Sequence variants of a minibinder against N5-carboxyaminoimidazole ribonucleotide mutase

The target was bacterial N5-carboxyaminoimidazole ribonucleotide mutase.

Target sequence: MAKPASGSRETPRAGAGGAGARGQAGKRGKPVVGVLYGSTSDEPVIKECLQVLERFGVPYEAAVLSAHRMPEKTAAYARGARKRGLRVIVCGAGMAAHLPGVVASLTTLPVIGIPLCGSALEGVDALFSMVQMPAGVPVATVAVGKAGAKNAGVLAAQILALSDPALARRVEELKSRLEGGEKL

Starting binder sequence: QSLEEYLDPKEYSYEKARSAKGSAIVAYKLMIHMNLKDKAFLMGMYKAAVAAGDKKLAKATKDLIDKVMKMYGENKVGLKKVQAELAAM

Folding the sequences together gives this model.
Amino acid sequence: MAKPASGSRETPRAGAGGAGARGQAGKRGKPVVGVLYGSTSDEPVIKECLQVLERFGVPYEAAVLSAHRMPEKTAAYARGARKRGLRVIVCGAGMAAHLPGVVASLTTLPVIGIPLCGSALEGVDALFSMVQMPAGVPVATVAVGKAGAKNAGVLAAQILALSDPALARRVEELKSRLEGGEKL
Amino acid sequence: QSLEEYLDPKEYSYEKARSAKGSAIVAYKLMIHMNLKDKAFLMGMYKAAVAAGDKKLAKATKDLIDKVMKMYGENKVGLKKVQAELAAM
């Protein structure tokens, strides 16, 4: 799978939803994964998720939303996501991070949470906030930081692959490469 | 409809706008609930840091508790505001 050009000063590749831009959808068709995060400062970590989705050919959109500062927009996003064709929502959030939980409480779609480092606790606070959701409102929480962001992309692809044989083959190819020593 | 148009409150019909306010109330109530759970967790970490003599962790944890309680207050104000807006519709 092609990677972005070297990271000296390059912008994200065309055809992805782009990191940090409001309302950007990838050129690969109607988005099926929505990726939300609270601040443009999260984009270096979030891009790792987007690059994995791009490697799988999964169309996505990305948006900056804050549950605390923009509760109506966040709620509208979560409520409308399924009708707009989304199948999975990924949310990155730091410090006392409630974005994934709020989204999970307002959608029937699976929500994957990426805990981000934004405090002296190295993301433990964000991790706690995501995993300690009340019963009935789960957030599927991955590791803190870039490794977690990559795995959020893989998990989203795995969910979609349950109903997409071509994507399922690409997931199998990833697993084979990992068995052969490739690192994601 | 573009994502920007979908998220713009000016593009909401009356019914969609009313539904969004009701959903924001749910969001505020959840955030308020989680603020209190976050505080309880951080208090446990604070006590452990003090017991261990870890002054840097104790201070960092205390500072986070203060921020969480500020968010709690702001969420309560926001909840009241949205409830009033919905009632006025």

All structures and effects on binding were computed predictions, not measurements.

Trial 1. Y12N replaced the binder's loop residue Tyr12, which lay against target Ala76. Its predicted effect on binding was probably neutral, and the starting design remained the parent sequence. Asn12 made no lasting contact and binder Ser23 lost its packing with target Leu106, so neither original contact appeared essential.

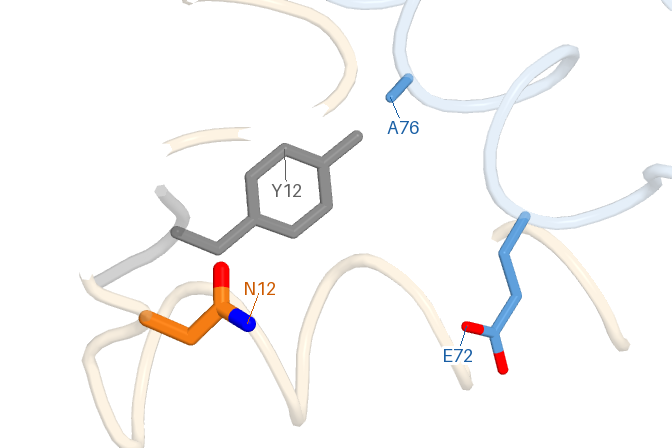
Y12N near target Glu72 and Ala76, with the old side chain in gray, the new one in orange and target residues in blue. These views use one predicted model apiece and draw its polar contacts as dashes; the text goes by what most predictions agree on, which may be fewer bonds.

Trial 2. E74M changed Glu74 in binder helix 3, which both hydrogen-bonded to target His68 and rested against it. Where this mutation was made, predicted affinity slipped, and the parent sequence was kept. The variant could not be placed reliably, but methionine cannot reproduce the carboxylate's hydrogen bond, which may explain the loss.

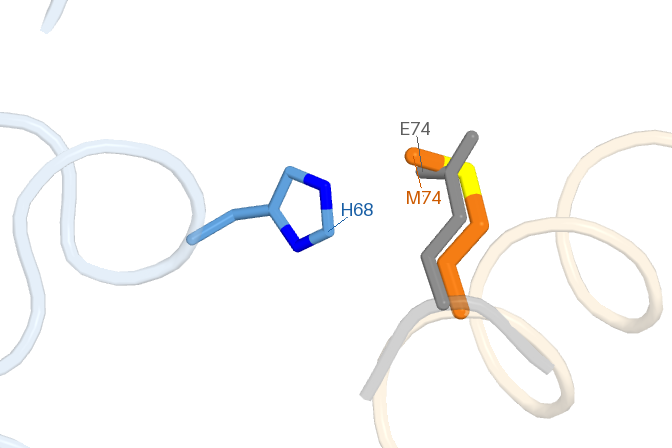
E74M beside target His68.

Trial 3. L30N altered Leu30 in binder helix 2, which contacted target Gly101, Val102, Met133 and Pro134. The variant showed poorer predicted binding and was set aside. Its position on the target was uncertain; a polar amide presumably suited this nonpolar patch less well than leucine.

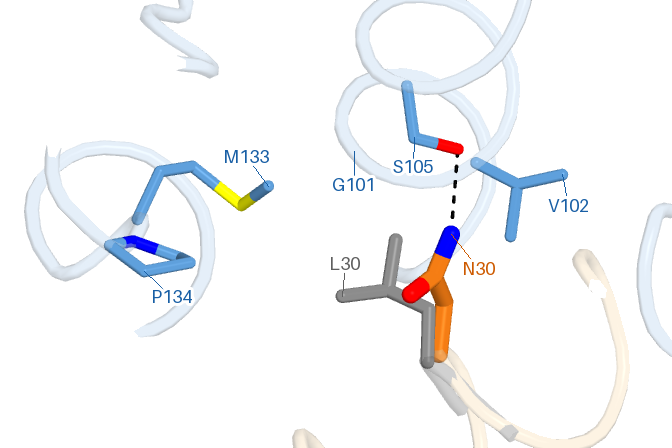
L30N among target Gly101, Val102, Ser105, Met133 and Pro134.

Trial 4. L64D replaced Leu64 in binder helix 3, which sat against target Met95, Ser119 and Leu121. The change greatly decreased the binder's computed affinity and was not retained. No dependable complex emerged. Burying a carboxylate beside nonpolar side chains, and near target Asp125, was probably costly.

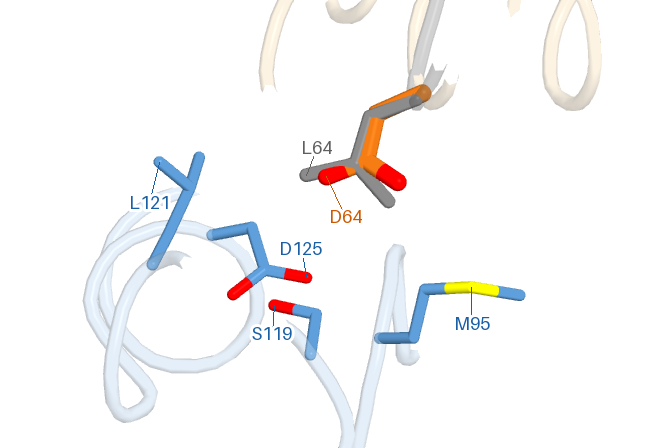
L64D, overlaid on the parent pose, with target Met95, Ser119, Leu121 and Asp125.

Trial 5. M71R changed Met71 in binder helix 3, which touched target His68 and Ala96. Against the parent sequence, the variant was predicted to bind far more weakly, and it was dropped. Its contacts could not be assigned, but the site likely accommodated a flexible nonpolar chain better than a bulky charged one.

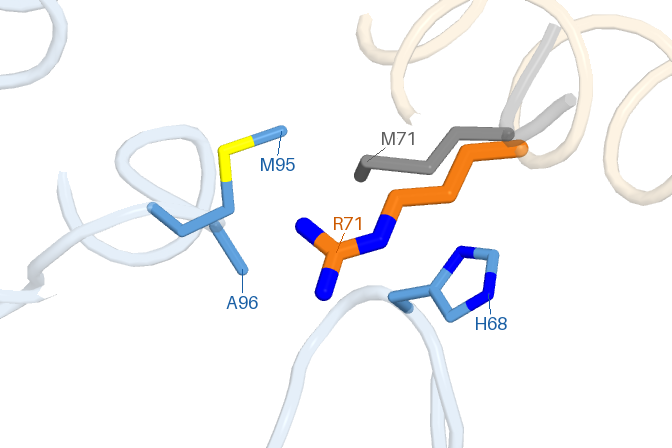
M71R near target His68, Met95 and Ala96.

Trial 6. N75H replaced Asn75 in binder helix 3, a hydrogen-bond partner of target His68. The prediction was a probable wash, so the parent sequence stood. His75 kept the bond and added packing with His68, while binder Lys37 lost its bond to the backbone of target Gln132. Either polar side chain seemed able to serve here.

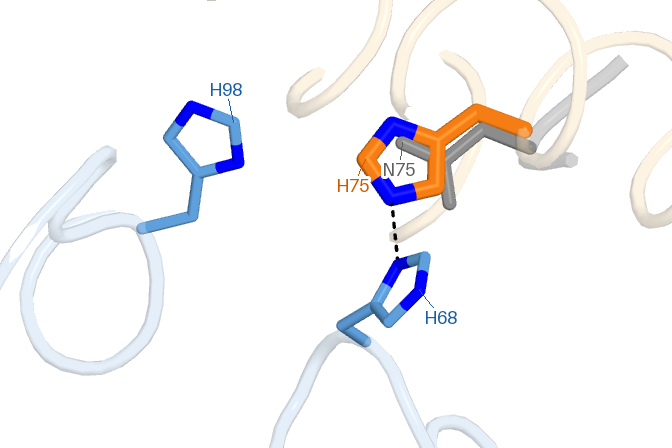
N75H with target His68 and His98.

Trial 7. L64F and E74D were combined in binder helix 3, where Leu64 contacted target Met95, Ser119 and Leu121, and Glu74 bonded to target His68. With both made, modelled affinity fell, and neither was kept. The binding geometry was unresolved. The ring may have been too bulky or the aspartate too short, but the effects could not be separated.

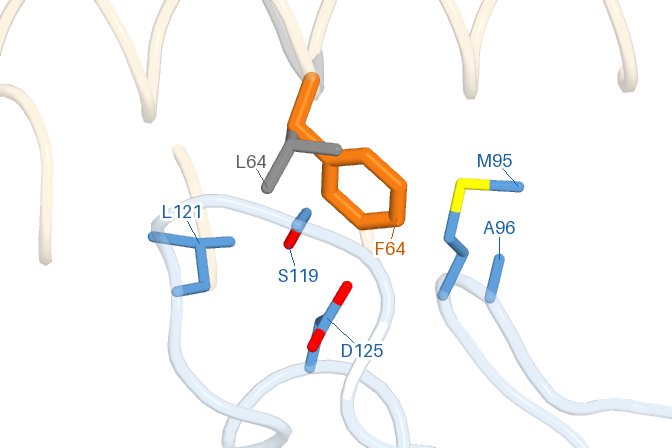
L64F among target Met95, Ala96, Ser119, Leu121 and Asp125.

Trial 8. E4D shortened Glu4 in binder helix 1, which had no persistent target contact. The variant showed essentially unchanged predicted binding and was not adopted. Asp4 likewise found no partner, consistent with a charge-preserving change outside the contact surface.

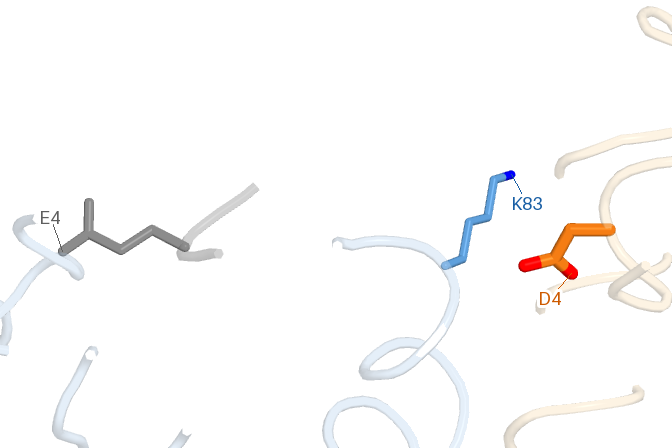
E4D and target Lys83, with the parent binder overlaid on the variant's pose.

Trial 9. M71Q and E85N altered binder Met71, which met target His68 and Ala96, and binder Glu85, which lay near the like-charged target Glu72. Together they sharply decreased expected affinity and were discarded. No reliable placement was obtained. Any relief of charge repulsion was apparently outweighed; taken with M71R, the result suggested a need for nonpolar character at position 71.

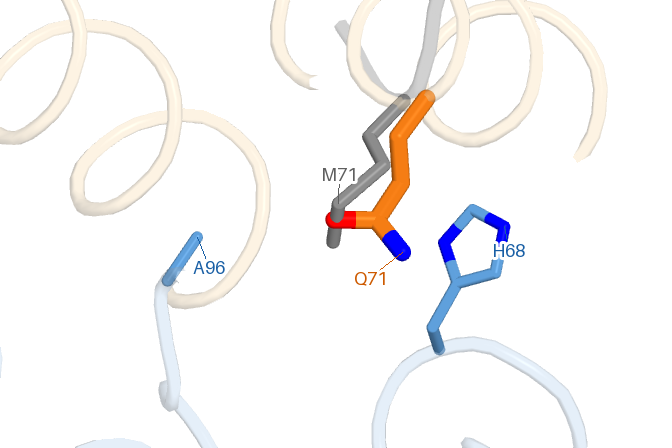
M71Q, overlaid on the parent pose, with target His68 and Ala96.

Trial 10. L3Q and K37Y replaced binder Leu3, which leaned on target Glu61 and Tyr77, and binder Lys37, which hydrogen-bonded to the backbone of target Gln132. Relative to the parent sequence, predicted binding was weaker, and the pair was rejected. The new contacts were uncertain, and loss of either the leucine packing or the lysine bond could have been responsible.

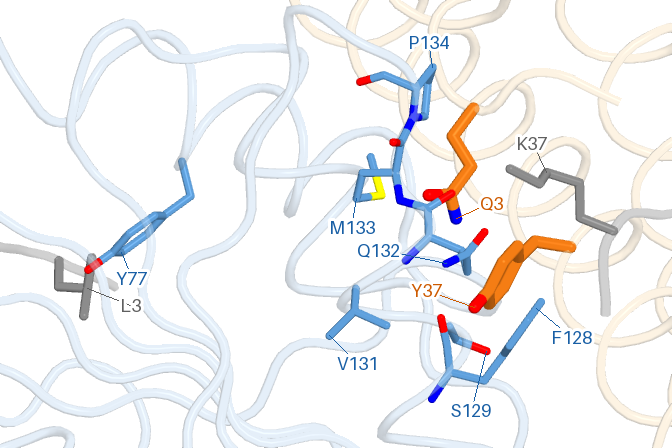
L3Q and K37Y, overlaid on the parent pose, with target residues including Tyr77, Phe128 and Gln132.

Trial 11. K67H changed Lys67 in binder helix 3, which lay against target Met95. The computed result was a probable improvement, and the variant became the parent sequence. His67 retained the Met95 contact, while binder Leu64 exchanged target Ser119 for Asp125. A compact, largely neutral ring may have suited methionine better than a charged lysine did.

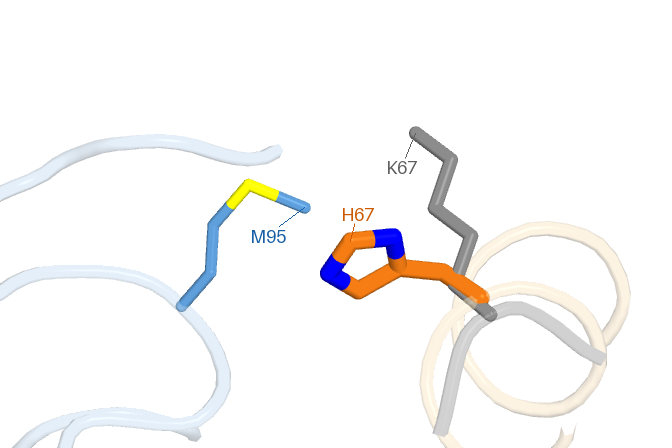
K67H beside target Met95.

Trial 12. Y12W and G22E replaced binder Tyr12, which now only grazed target Glu72, Lys73 and Ala76, and binder Gly22, which had no stable contact from helix 2. Where both were made, predicted affinity climbed steeply, and they were carried forward. Trp12 settled against Glu72 and Ala76, Glu22 found no steady partner, and binder Leu64 regained target Ser119. The larger ring plausibly covered more surface, although replacing glycine could also have stabilized the helix; neither mutation was tested alone.

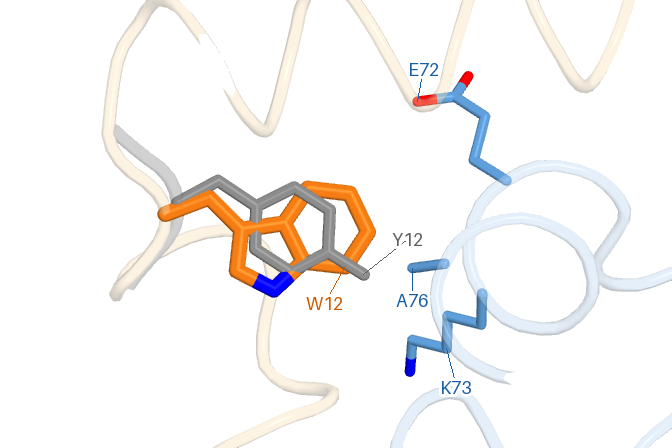
Y12W with target Glu72, Lys73 and Ala76.

Trial 13. D38F and L64N changed binder Asp38, which hydrogen-bonded to target His98 and Ser129, and binder Leu64, which touched target Ser119, Leu121 and Asp125. This variant showed poorer modelled binding and was not kept. Phe38 lay against target Asp125 and Phe128, and Asn64 bonded to Ser119 and Asp125 while still touching Leu121. Binder Asn35 and Ala60 gained contacts, but binder Met34 lost target His98, and binder Met45 and Thr61 lost Leu121. The new interactions apparently did not repay the lost bonds and nonpolar packing.

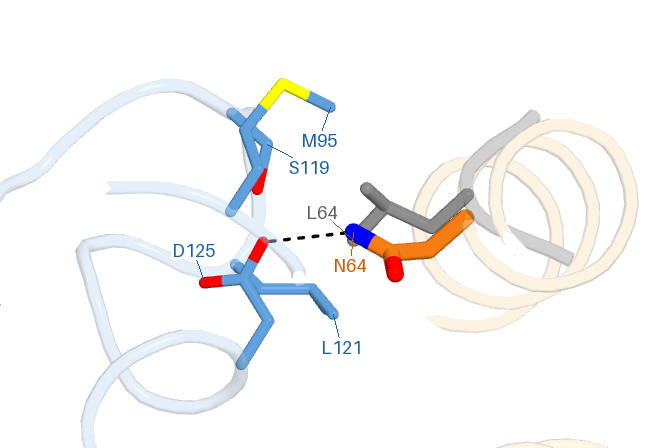
L64N among target Met95, Ser119, Leu121 and Asp125.

Trial 14. A27E and V82L enlarged binder Ala27, which contacted target Val102, and binder Val82, which only brushed target Glu72. The changes decreased the binder's predicted affinity, leaving the parent sequence in place. Glu27 reached target Pro71, Ala75, Val102 and Leu106 and bonded to the Ala75 backbone, while Leu82 met Glu72. Binder Tyr6 and Tyr28 gained bonds to the target backbone, but binder Val26 lost Leu106. Burying a charge in nonpolar surroundings may have outweighed the added contacts.

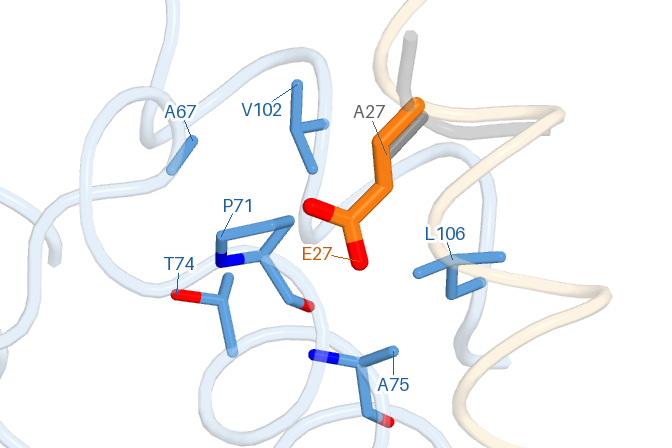
A27E among target Ala67, Pro71, Thr74, Ala75, Val102 and Leu106.

Trial 15. L64D was made again, with binder Leu64 now contacting target Ser119, Leu121 and Asp125. Compared with the parent sequence, computed binding was much weaker, and leucine stayed. The complex again could not be modelled with confidence, supporting the inference that an acid was poorly tolerated between Leu121 and Asp125.

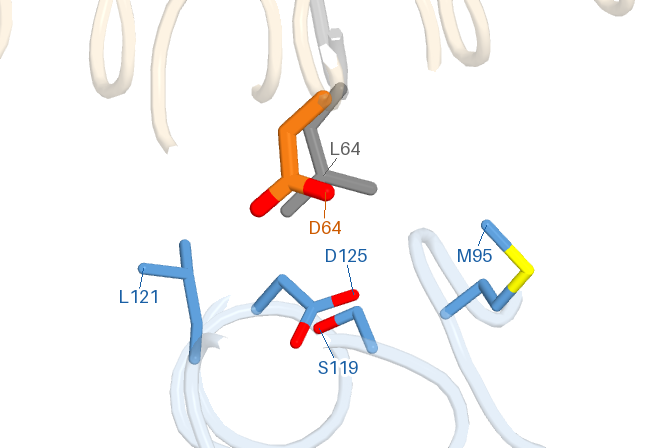
L64D, superimposed on the parent pose, near target Met95, Ser119, Leu121 and Asp125.

Trial 16. L3K and Y6F altered binder helix 1, where Leu3 touched target Gly23, Glu61 and Tyr77, and Tyr6 rested on target Arg84. The prediction was a probable impairment, and a large one, so both were dropped. Lys3 kept Glu61 and bonded to the backbone of target Ala62 but lost Gly23 and Tyr77; Phe6 contacted target Ala76, Gly80 and Arg84. Losing the leucine was a plausible cause, as in trial 10, although neither trial isolated it.

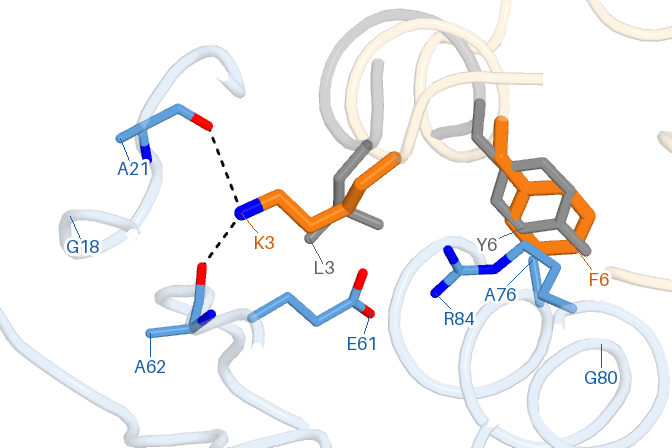
L3K and Y6F with target residues including Glu61, Ala62, Ala76, Gly80 and Arg84.

Trial 17. L7Y and F41M replaced Leu7 in binder helix 1, which met target Leu65 and Tyr77, and Phe41 in helix 2, which met target Val124 and Phe128. With these in place, expected affinity dropped sharply, and the parent sequence was retained. Tyr7 only skimmed target Lys73, Met41 kept Phe128 alone, and binder Leu3 lost Tyr77. Disrupted packing around Tyr77 offered one explanation, though Met41 may have contributed.

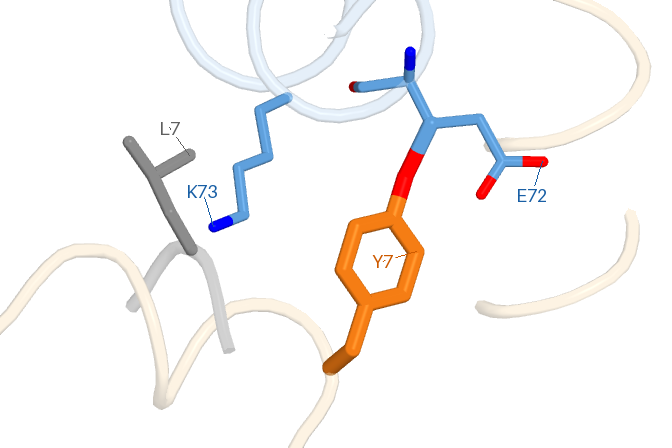
L7Y near target Glu72 and Lys73, with the parent binder overlaid on the variant's pose.

Trial 18. S23G and F41R changed binder helix 2, where Ser23 bonded to target Arg79 and touched Leu106, and Phe41 contacted target Val124 and Phe128. The variant showed better predicted binding and became the parent sequence. Gly23 made only marginal contacts, and Arg41 kept Phe128. Arg79 now bonded to the backbone of binder Ser19, and binder Trp12 and Leu30 gained target Lys73 and Gly101, respectively; binder Met31 lost target His98, and binder Leu64 lost target Ser119. The helix may have seated differently, but the contacts did not clearly explain the gain or assign it to either mutation.

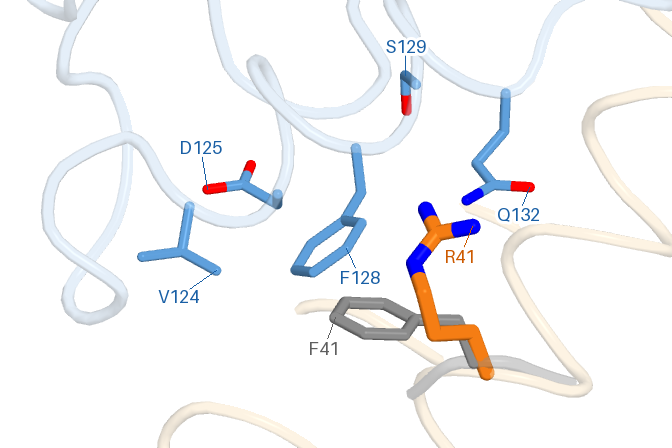
F41R among target Val124, Asp125, Phe128, Ser129 and Gln132.

The best design came from trial 18 and carried Y12W, G22E, S23G, F41R and K67H. It was predicted to bind far better than the starting design, with a confidently modelled interface.

Final binder sequence: QSLEEYLDPKEWSYEKARSAKEGAIVAYKLMIHMNLKDKARLMGMYKAAVAAGDKKLAKATKDLIDHVMKMYGENKVGLKKVQAELAAM

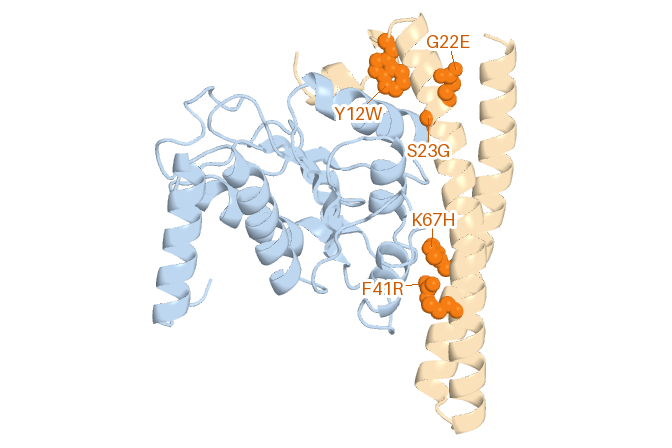
The final complex, with the target in pale blue, the binder in pale orange and side chains that differ from the start as orange spheres.

Overall, the predictions favored nonpolar binder residues at the main packing sites: Leu3 and Leu7 against target Tyr77, Leu30 against target Val102 and Met133, Leu64 against target Leu121, and Met71 against target His68. They also favored hydrogen bonds to His68 from binder Glu74 and from asparagine or histidine at position 75, and histidine at position 67 beside target Met95. Evidence from paired mutations supported Trp12 with Glu22 and Gly23 with Arg41 in the binder, as well as keeping Ala27 small and Asp38 bonded to target His98 and Ser129. The predictions most clearly disfavored charged or polar replacements at binder positions 30, 64 and 71, and less certainly at 3 and 27. Added contacts did not by themselves improve predicted binding when existing nonpolar packing was lost.